Mutating a minibinder against MobI(A/C)

The target is the conjugative transfer protein MobI(A/C) from an unclassified Haliea.

Target sequence: MTIHDKDPWYQSFRDLIAVEVSALREQTQSQVNYFWQQHHETHATRPYDEWGRLGLRLRDRSVVFGIEWYLNSYYGPRKKRVVVSKAVTLAADRSAKLAEVTSKLKAWELELTQSLEPQFTIVRRQLDEFVKMNLRAQIYVQRKQKLRSTNG

Starting binder: EPTAEEIARAAVAAVDSGEIPPEYREEVLSFAREAASSTVRRDSSGGYRLTAADGRTLFVSDYFVEELRRRQ

Here is the predicted structure of the unmutated complex.
Amino acid sequence: MTIHDKDPWYQSFRDLIAVEVSALREQTQSQVNYFWQQHHETHATRPYDEWGRLGLRLRDRSVVFGIEWYLNSYYGPRKKRVVVSKAVTLAADRSAKLAEVTSKLKAWELELTQSLEPQFTIVRRQLDEFVKMNLRAQIYVQRKQKLRSTNG
Amino acid sequence: EPTAEEIARAAVAAVDSGEIPPEYREEVLSFAREAASSTVRRDSSGGYRLTAADGRTLFVSDYFVEELRRRQ
């Protein structure tokens, strides 16, 4: 428990952020579901060696959530397999560095991913603003409480 | 059920035996180093999935876990 968690103003502020973040998460989850639906449909009509290598997930954090692409590397036949997943890193502009994995993606998968990533970049930037707002709110609460202790 | 360390060691053995390309050795070793903070789940495809604290995953089929245990 941190000093901020007991401040009523800070809790109201966190509740407002949570509403906005939840709305963005729900919208983004629909796009994640669409991504996996496309993978299911493609995999049903194509042989195993043409299956997609990219995955997509939402990861909850303390204030916001992350939108994460990951690359699956498959080794061996079905009964003798290892799969290693590695997250695709983000650029400074909050876009995913998909160029670093392009050579490993199937054409259908690259097209799908490129159609979705611009919206994810926008959402990541908005989530960053909520993280910044929360940090400033925490600093405000700390300074307010410091002034109270110096008066006592 | 196998531990996160056991799953990671099974994957390292797969690298060392040539079943996984050697350029993945360091990535797989990083799973072994982080095993204590990792979770293990049974995967419906017939193996185990290790999830590191940073969200990376490593799946190994039952074959590799059984092979590691056979050697020990």
């Amino acid at each position: 428990m941190t000093i901020h968690d007991k401040d009523p103003w800070y809790q109201s502020f966190r509740d407002l952020i949570a509403v906005e973040v939840s709305a963005l998460r729900e919208q983004t989850q629909s796009q994640v579901n669409y991504f996996w639906q496309q993978h299911h449909e493609t995999h049903a009509t194509r042989p195993y060696d043409e299956w997609g290598r990219l995955g997509l997930r939402l990861r909850d954090r303390s204030v916001v959530f992350g939108i994460e692409w990951y690359l699956n590397s498959y080794y061996g036949p079905r009964k003798k397999r290892v799969v290693v997943s590695k997250a695709v890193t983000l650029a400074a502009d909050r876009s995913a560095k998909l160029a670093e994995v392009t050579s490993k993606l199937k054409a259908w998968e690259l097209e799908l991913t490129q159609s979705l990533e611009p919206q994810f970049t926008i959402v990541r930037r908005q989530l960053d603003e909520f993280v910044k707002m929360n940090l400033r709110a925490q600093i405000y609460v700390q300074r307010k409480q410091k002034l109270r202790s110096t008066n006592g | 059920e196998p531990t996160a360390e056991e799953i990671a060691r099974a994957a390292v053995a797969a690298v060392d035996s040539g079943e996984i390309p050697p350029e993945y050795r360091e990535e797989v070793l990083s799973f072994a180093r982080e095993a204590a903070s990792s979770t293990v789940r049974r995967d419906s495809s017939g193996g185990y999935r290790l999830t590191a604290a940073d969200g990376r995953t490593l799946f190994v089929s039952d074959y590799f876990v059984e092979e590691l245990r056979r050697r020990q």

Every structure and every effect described here is computed, not measured in an assay.

The first candidate carries I20P+E27Q+T57P, and predicted affinity decreases sharply. No reliable pose emerges. In the starting design, the baseline for now, binder I20 rests on target Y75 and V82, binder E27 on target V84, and binder T57 pairs backbone to backbone with target S85. Proline lacks a backbone NH and could break that pairing, though the other mutations may share the blame.

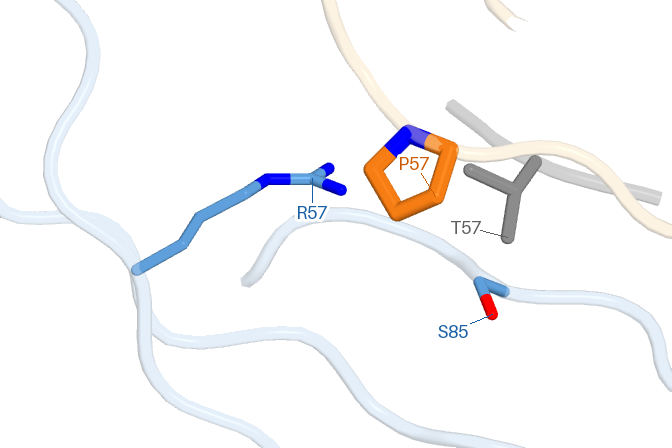
T57P laid onto the earlier design's pose near target R57 and S85, with the old side chain gray, the new one orange and target residues blue. Throughout, dashed lines are the polar contacts of just the one model drawn; the description keeps to bonds found in a majority of the models.

E19K is predicted to be neutral. The binder's glutamate forms a salt bridge with target K80, while the lysine only grazes target Y75. That bridge appears dispensable, and the baseline stays.

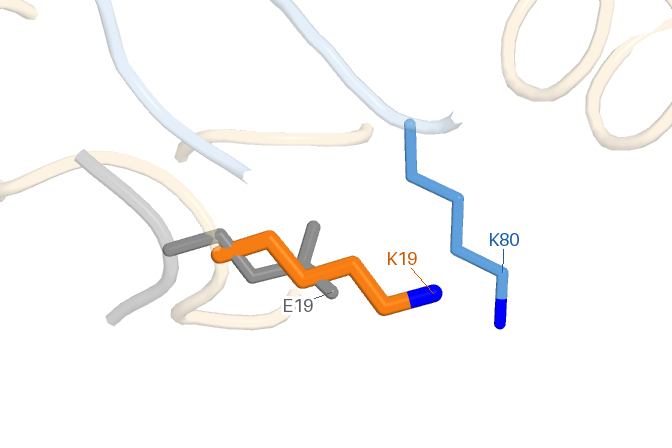
E19K, shown with target K80.

With G46D, predicted affinity increases greatly. The glycine, in the binder's second strand, has no stable target contact. Aspartate forms a salt bridge with target R81, and binder T57 gains a backbone hydrogen bond to target S85. A carboxylate probably suits this spot because it faces a target loop rich in lysine and arginine. This becomes the baseline.

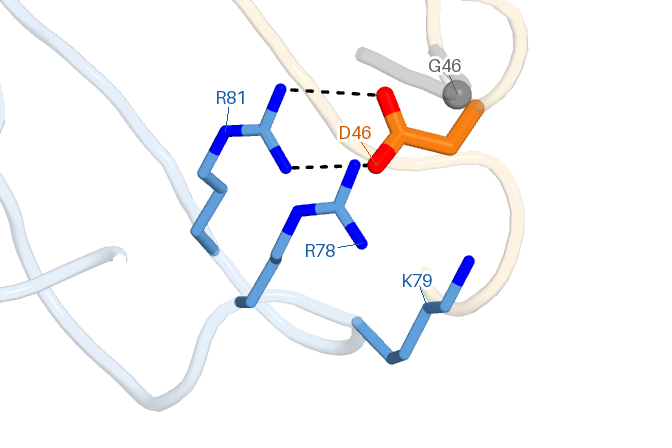
G46D near target R78, K79 and R81, with the old binder laid onto the new pose.

P21M+A53P+T57M is expected to enhance affinity. In the binder's third strand, M57 gives up threonine's extra hydrogen bonds to target S85 but keeps the backbone pairing and lies against target R57, Y70 and S85. Binder position 21 loses its packing on target Y75, and position 53 only brushes target R59 before and after. Methionine's wider nonpolar contact may help, as may a loop stiffened by proline, but neither is isolated. All three are carried forward.

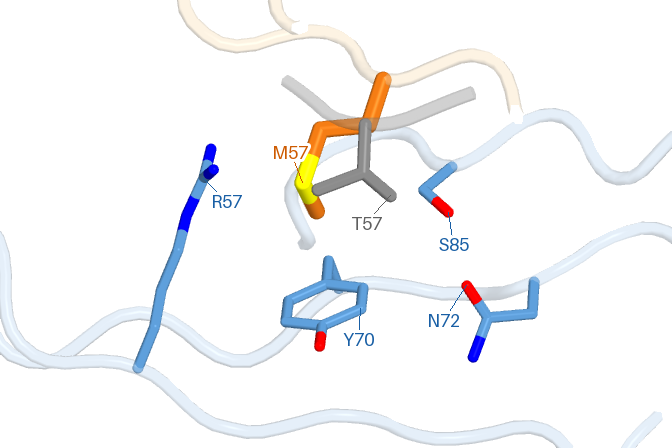
T57M, shown with target R57, Y70, N72 and S85.

Y24N+F64W is predicted to be beneficial. Binder position 24 lets go of target Y75, which binder P22 and E23 now engage. In the binder's third helix, F64 lies against target K80, R81 and V82, whereas W64 concentrates on K80 and hydrogen bonds to its backbone, something phenylalanine's ring cannot do. Either mutation could be responsible, and both join the baseline.

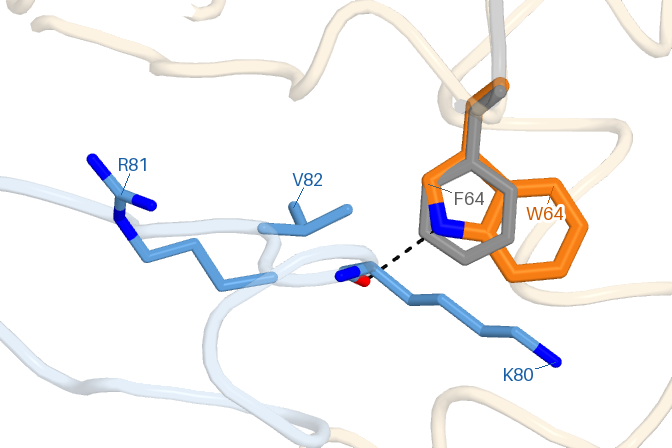
F64W, shown with target K80, R81 and V82.

For P53A+Y63A+W64F, predicted affinity decreases steeply. Binder F64 loses the hydrogen bond to target K80, and A63 touches target K79 where the tyrosine leaned on K80. Position 53 of the binder stays at the fringe of target R59. The binder also loses its P22 and E23 contacts with target Y75, although N24 gains some. This candidate alone cannot separate the causes.

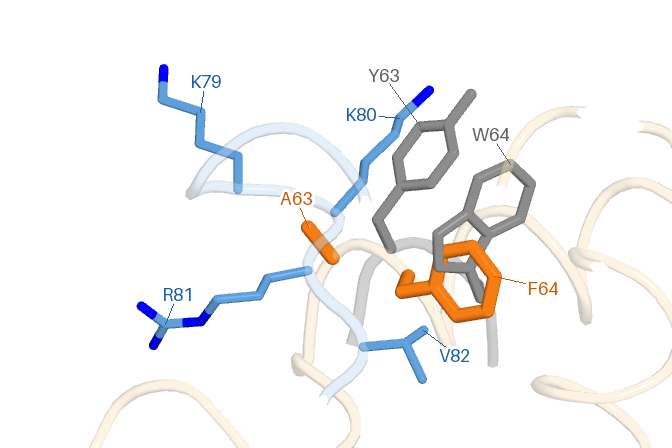
W64F and Y63A, shown with target K79, K80, R81 and V82.

P53Q+L58N is expected to reduce affinity greatly. Binder Q53, like the proline, hardly reaches target R59. Binder L58 skims target V82, V83 and V84, while N58 settles against V84, and binder I20 loses target V82. A polar amide may be a poor neighbour for these valines, or the loop may miss its proline.

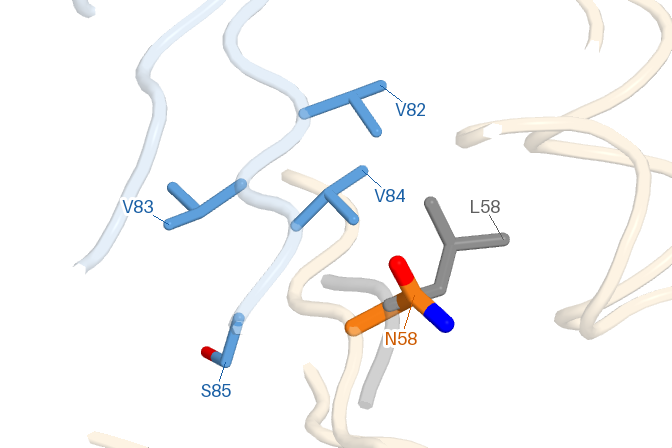
L58N, shown with target V82, V83, V84 and S85.

T51D+G55W+M57Q is predicted to be strongly deleterious. The complex has no dependable pose, so the new contacts are unknown. All three binder positions adjoin target R57 in the baseline: T51 lightly, G55 through a backbone hydrogen bond and M57 by packing. Tryptophan might crowd the space left by glycine, and glutamine removes a nonpolar side chain.

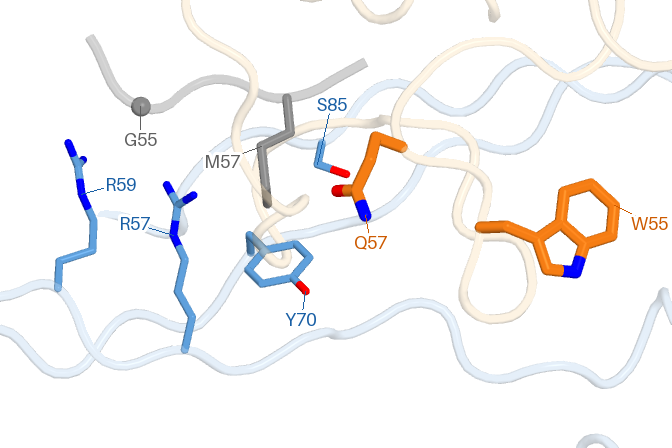
M57Q and G55W laid onto the earlier design's pose near target R57, R59, Y70 and S85.

L58I leaves predicted affinity about unchanged. Isoleucine sits more closely against target V82 and V84 than the binder's leucine does, to no evident advantage. Either aliphatic side chain seems to fit, and the baseline keeps leucine.

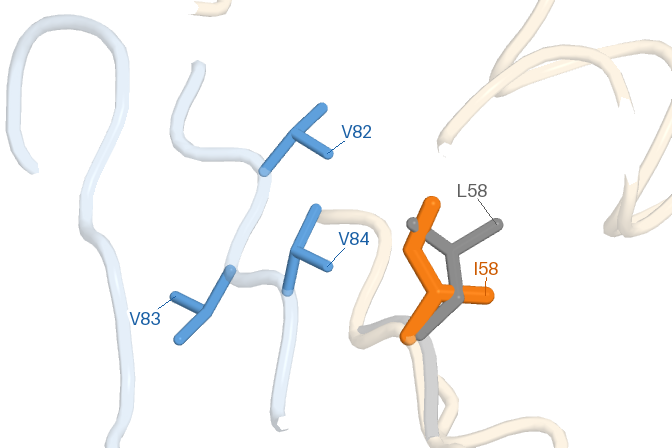
L58I, shown with target V82, V83 and V84.

With M57V+L58Y comes a large decrease in predicted affinity. Again the pose is too uncertain to read. Valine at binder position 57 may fall short of target R57 and Y70, and tyrosine at 58 may be too bulky beside the target's valines. Both explanations are inferences.

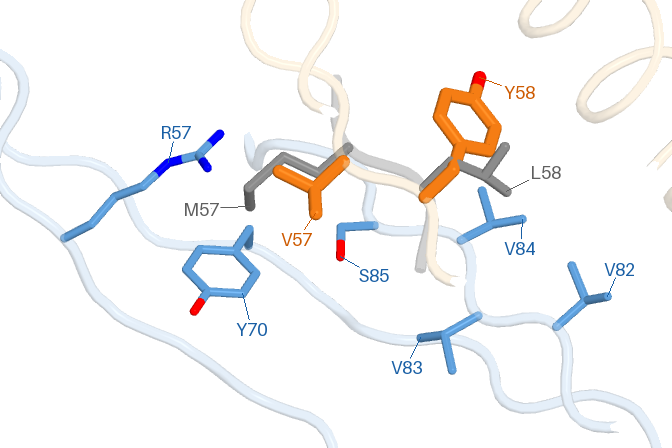
M57V and L58Y, shown with target R57, Y70, V82, V83, V84 and S85.

F31Y+R56A is predicted to be neutral. Binder F31 has no lasting target contact, and Y31 only just reaches target V84 and S85. Binder position 56 remains marginal to target S85, with alanine also brushing target R57. A new backbone hydrogen bond from binder P53 to target R59 brings no net gain. Both mutated sites look peripheral, and the baseline is retained.

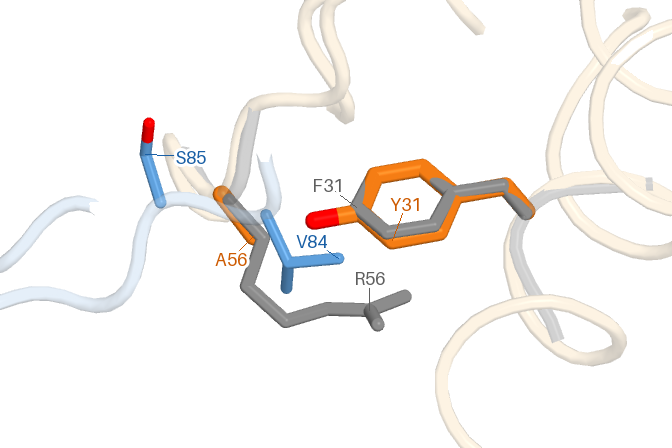
R56A and F31Y, shown with target V84 and S85.

I20V+F59N+Y63F is expected to reduce affinity substantially. Binder V20 still meets target Y75 and V82, and F63 still meets target K80. Binder N59 keeps the backbone pairing and packing with target V83 but loses phenylalanine's contact with target R81. The salt bridges from binder D46 to target R81 and from binder E27 to target K86 also disappear. The aromatic ring may help hold the arginine in place, although F59N is not tested alone.

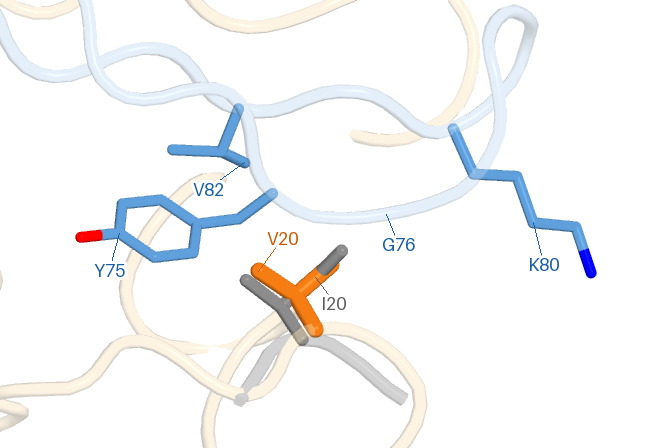
I20V, shown with target Y75, G76, K80 and V82.

M57W is predicted to be highly deleterious. The binder's tryptophan keeps the pairing with target S85, adds a hydrogen bond to it and spreads over target Y70, N72 and V83. However, it leaves target R57, and binder E27 loses its bridge to target K86. A broader footprint does not help here, perhaps because a rigid ring cannot adapt to the site as methionine does.

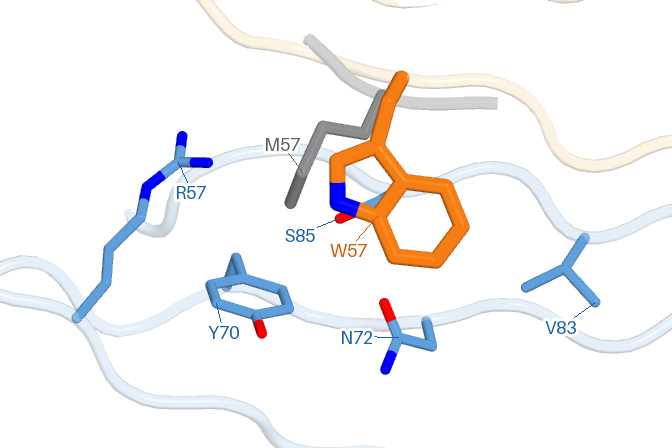
M57W, shown with target R57, Y70, N72, V83 and S85.

For D46G+P53A+W64F, predicted affinity decreases by a wide margin. Binder G46 cannot form the salt bridge with target R81, A53 drifts from target R59, and F64 trades the hydrogen bond to target K80 for packing on R81 and V82. The result agrees with the earlier predicted gain from aspartate, though the other reversions may contribute.

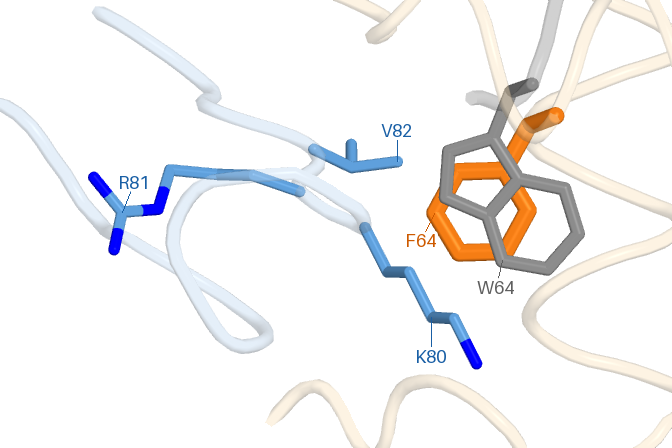
W64F, shown with target K80, R81 and V82.

I20M+M57Q+Y63F is expected to reduce affinity markedly. Binder M20 and F63 keep the partners of the residues they replace. Binder Q57 retains the backbone pairing and hydrogen bonds to target R57, but loses methionine's packing on target R57, Y70 and S85. The salt bridges to target R81 and K86 are lost too. A polar contact seems a poor substitute for that packing, with the caveat that three positions change together.

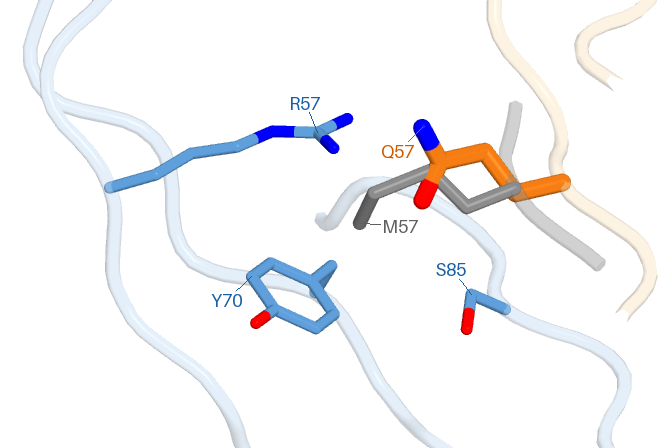
M57Q, shown with target R57, Y70 and S85.

Y63A+W64F has little effect on predicted affinity and is not adopted. Both new binder residues touch target K80, and F64 also reaches target R81 and V82. The tryptophan's hydrogen bond is gone, but a salt bridge from binder E67 to target K80 may compensate. This candidate differs from P53A+Y63A+W64F only in keeping binder P53, which points to P53A as the cause of that earlier decrease. Its slight contact does not explain this, so the proline may act through loop shape.

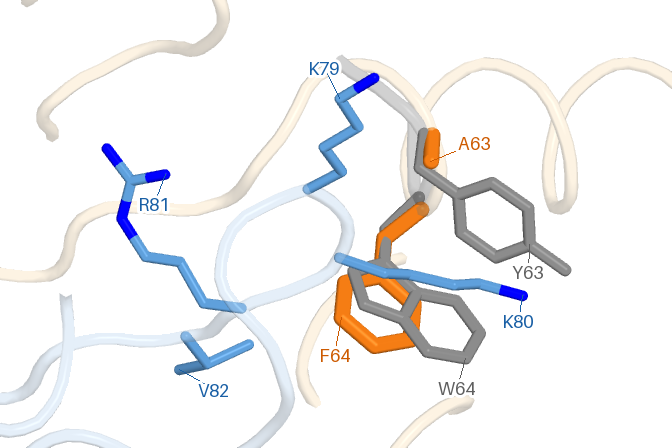
W64F and Y63A, shown with target K79, K80, R81 and V82.

I20A+T39S+Y63F is predicted to be neutral, leaving the baseline in place. Even alanine at binder position 20 reaches target Y75 and V82, position 39 makes no stable contact either way, and F63 stays against target K80. Tolerance at 20 and 63 makes F59N and M57Q the likelier culprits in the earlier candidates containing Y63F.

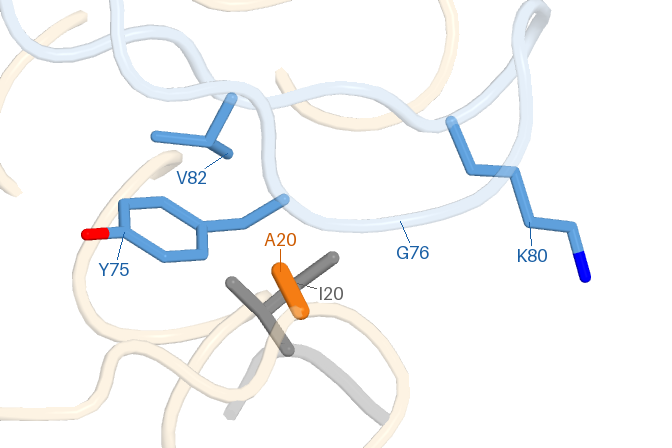
I20A, shown with target Y75, G76, K80 and V82.

With P22V+S61W, predicted affinity decreases heavily. Binder V22 lies against target Y75 as the proline does, although binder E23 loses its hydrogen bond there. Binder W61 keeps the backbone pairing with target R81 and covers target K79, K80 and R81, but gives up serine's hydrogen bonds to the backbone of K79 and R81. A small hydroxyl probably fits this target loop better than a large ring, though P22V may also matter.

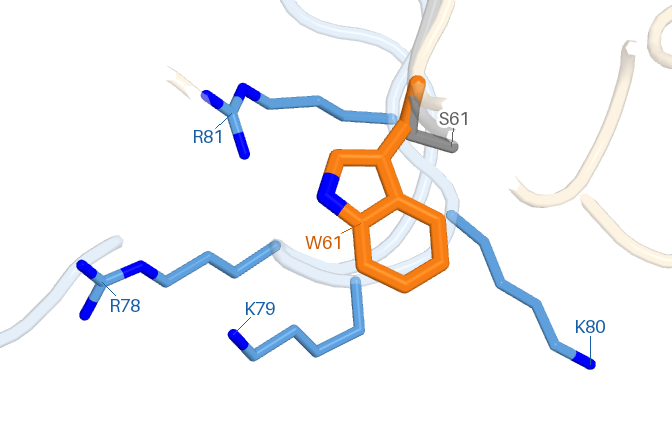
S61W, shown with target R78, K79, K80 and R81.

M21D+F31L is expected to leave affinity much the same. Binder position 21 loses its faint touch on target Y75, while L31 gains contact with target V84. Binder N24, E27 and V28 take over target Y75 from P22 and E23, so this tyrosine can apparently be held in several ways. The baseline stands.

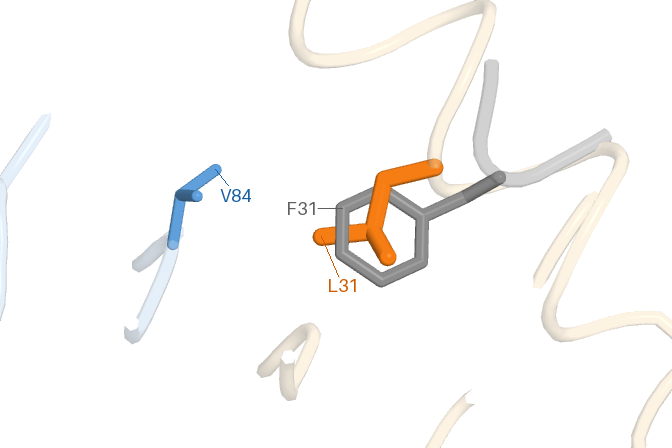
F31L, shown with target V84.

The best design overall carries P21M+Y24N+G46D+A53P+T57M+F64W. Its predicted affinity is far higher than that of the starting binder, and its interface is modelled with confidence.

Final binder: EPTAEEIARAAVAAVDSGEIMPENREEVLSFAREAASSTVRRDSSDGYRLTAPDGRMLFVSDYWVEELRRRQ

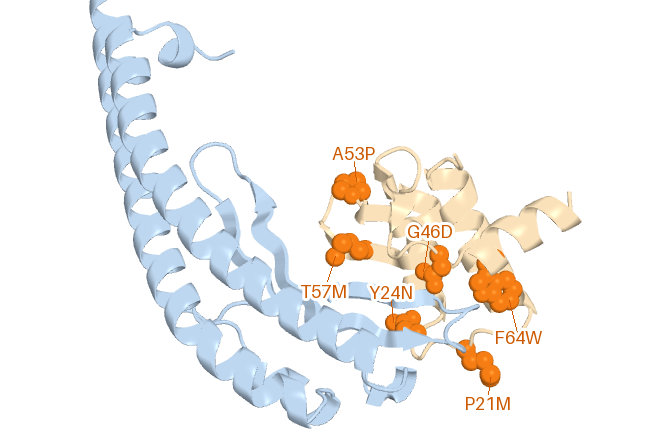
The whole final complex, with the target pale blue, the binder pale orange and side chains that differ from the start as orange spheres.

The predictions favor a binder strand that pairs with the target's edge, binder positions 57, 59 and 61 meeting target S85, V83 and R81. Along that binder strand they favor a flexible nonpolar methionine at 57 against target R57 and Y70, leucine or isoleucine at 58, an aromatic ring at 59 against target R81, and a small serine at 61 to hydrogen bond with the target's loop. The clearest single gain is aspartate at binder position 46, opposite target R81. Proline is preferred at binder position 53, and glycine is the safer choice at 55.

Target K80 and Y75 allow more freedom. Tryptophan at binder position 64 serves K80 in the best design, but phenylalanine paired with alanine at 63 is predicted to do about as well, and binder positions 19, 20, 21, 31 and 56 tolerate change. The predictions argue against tryptophan at binder position 57. On the weaker evidence of combined mutations, they also discourage proline, valine or glutamine at 57, asparagine at 58 or 59, and large rings at 55, 58 or 61.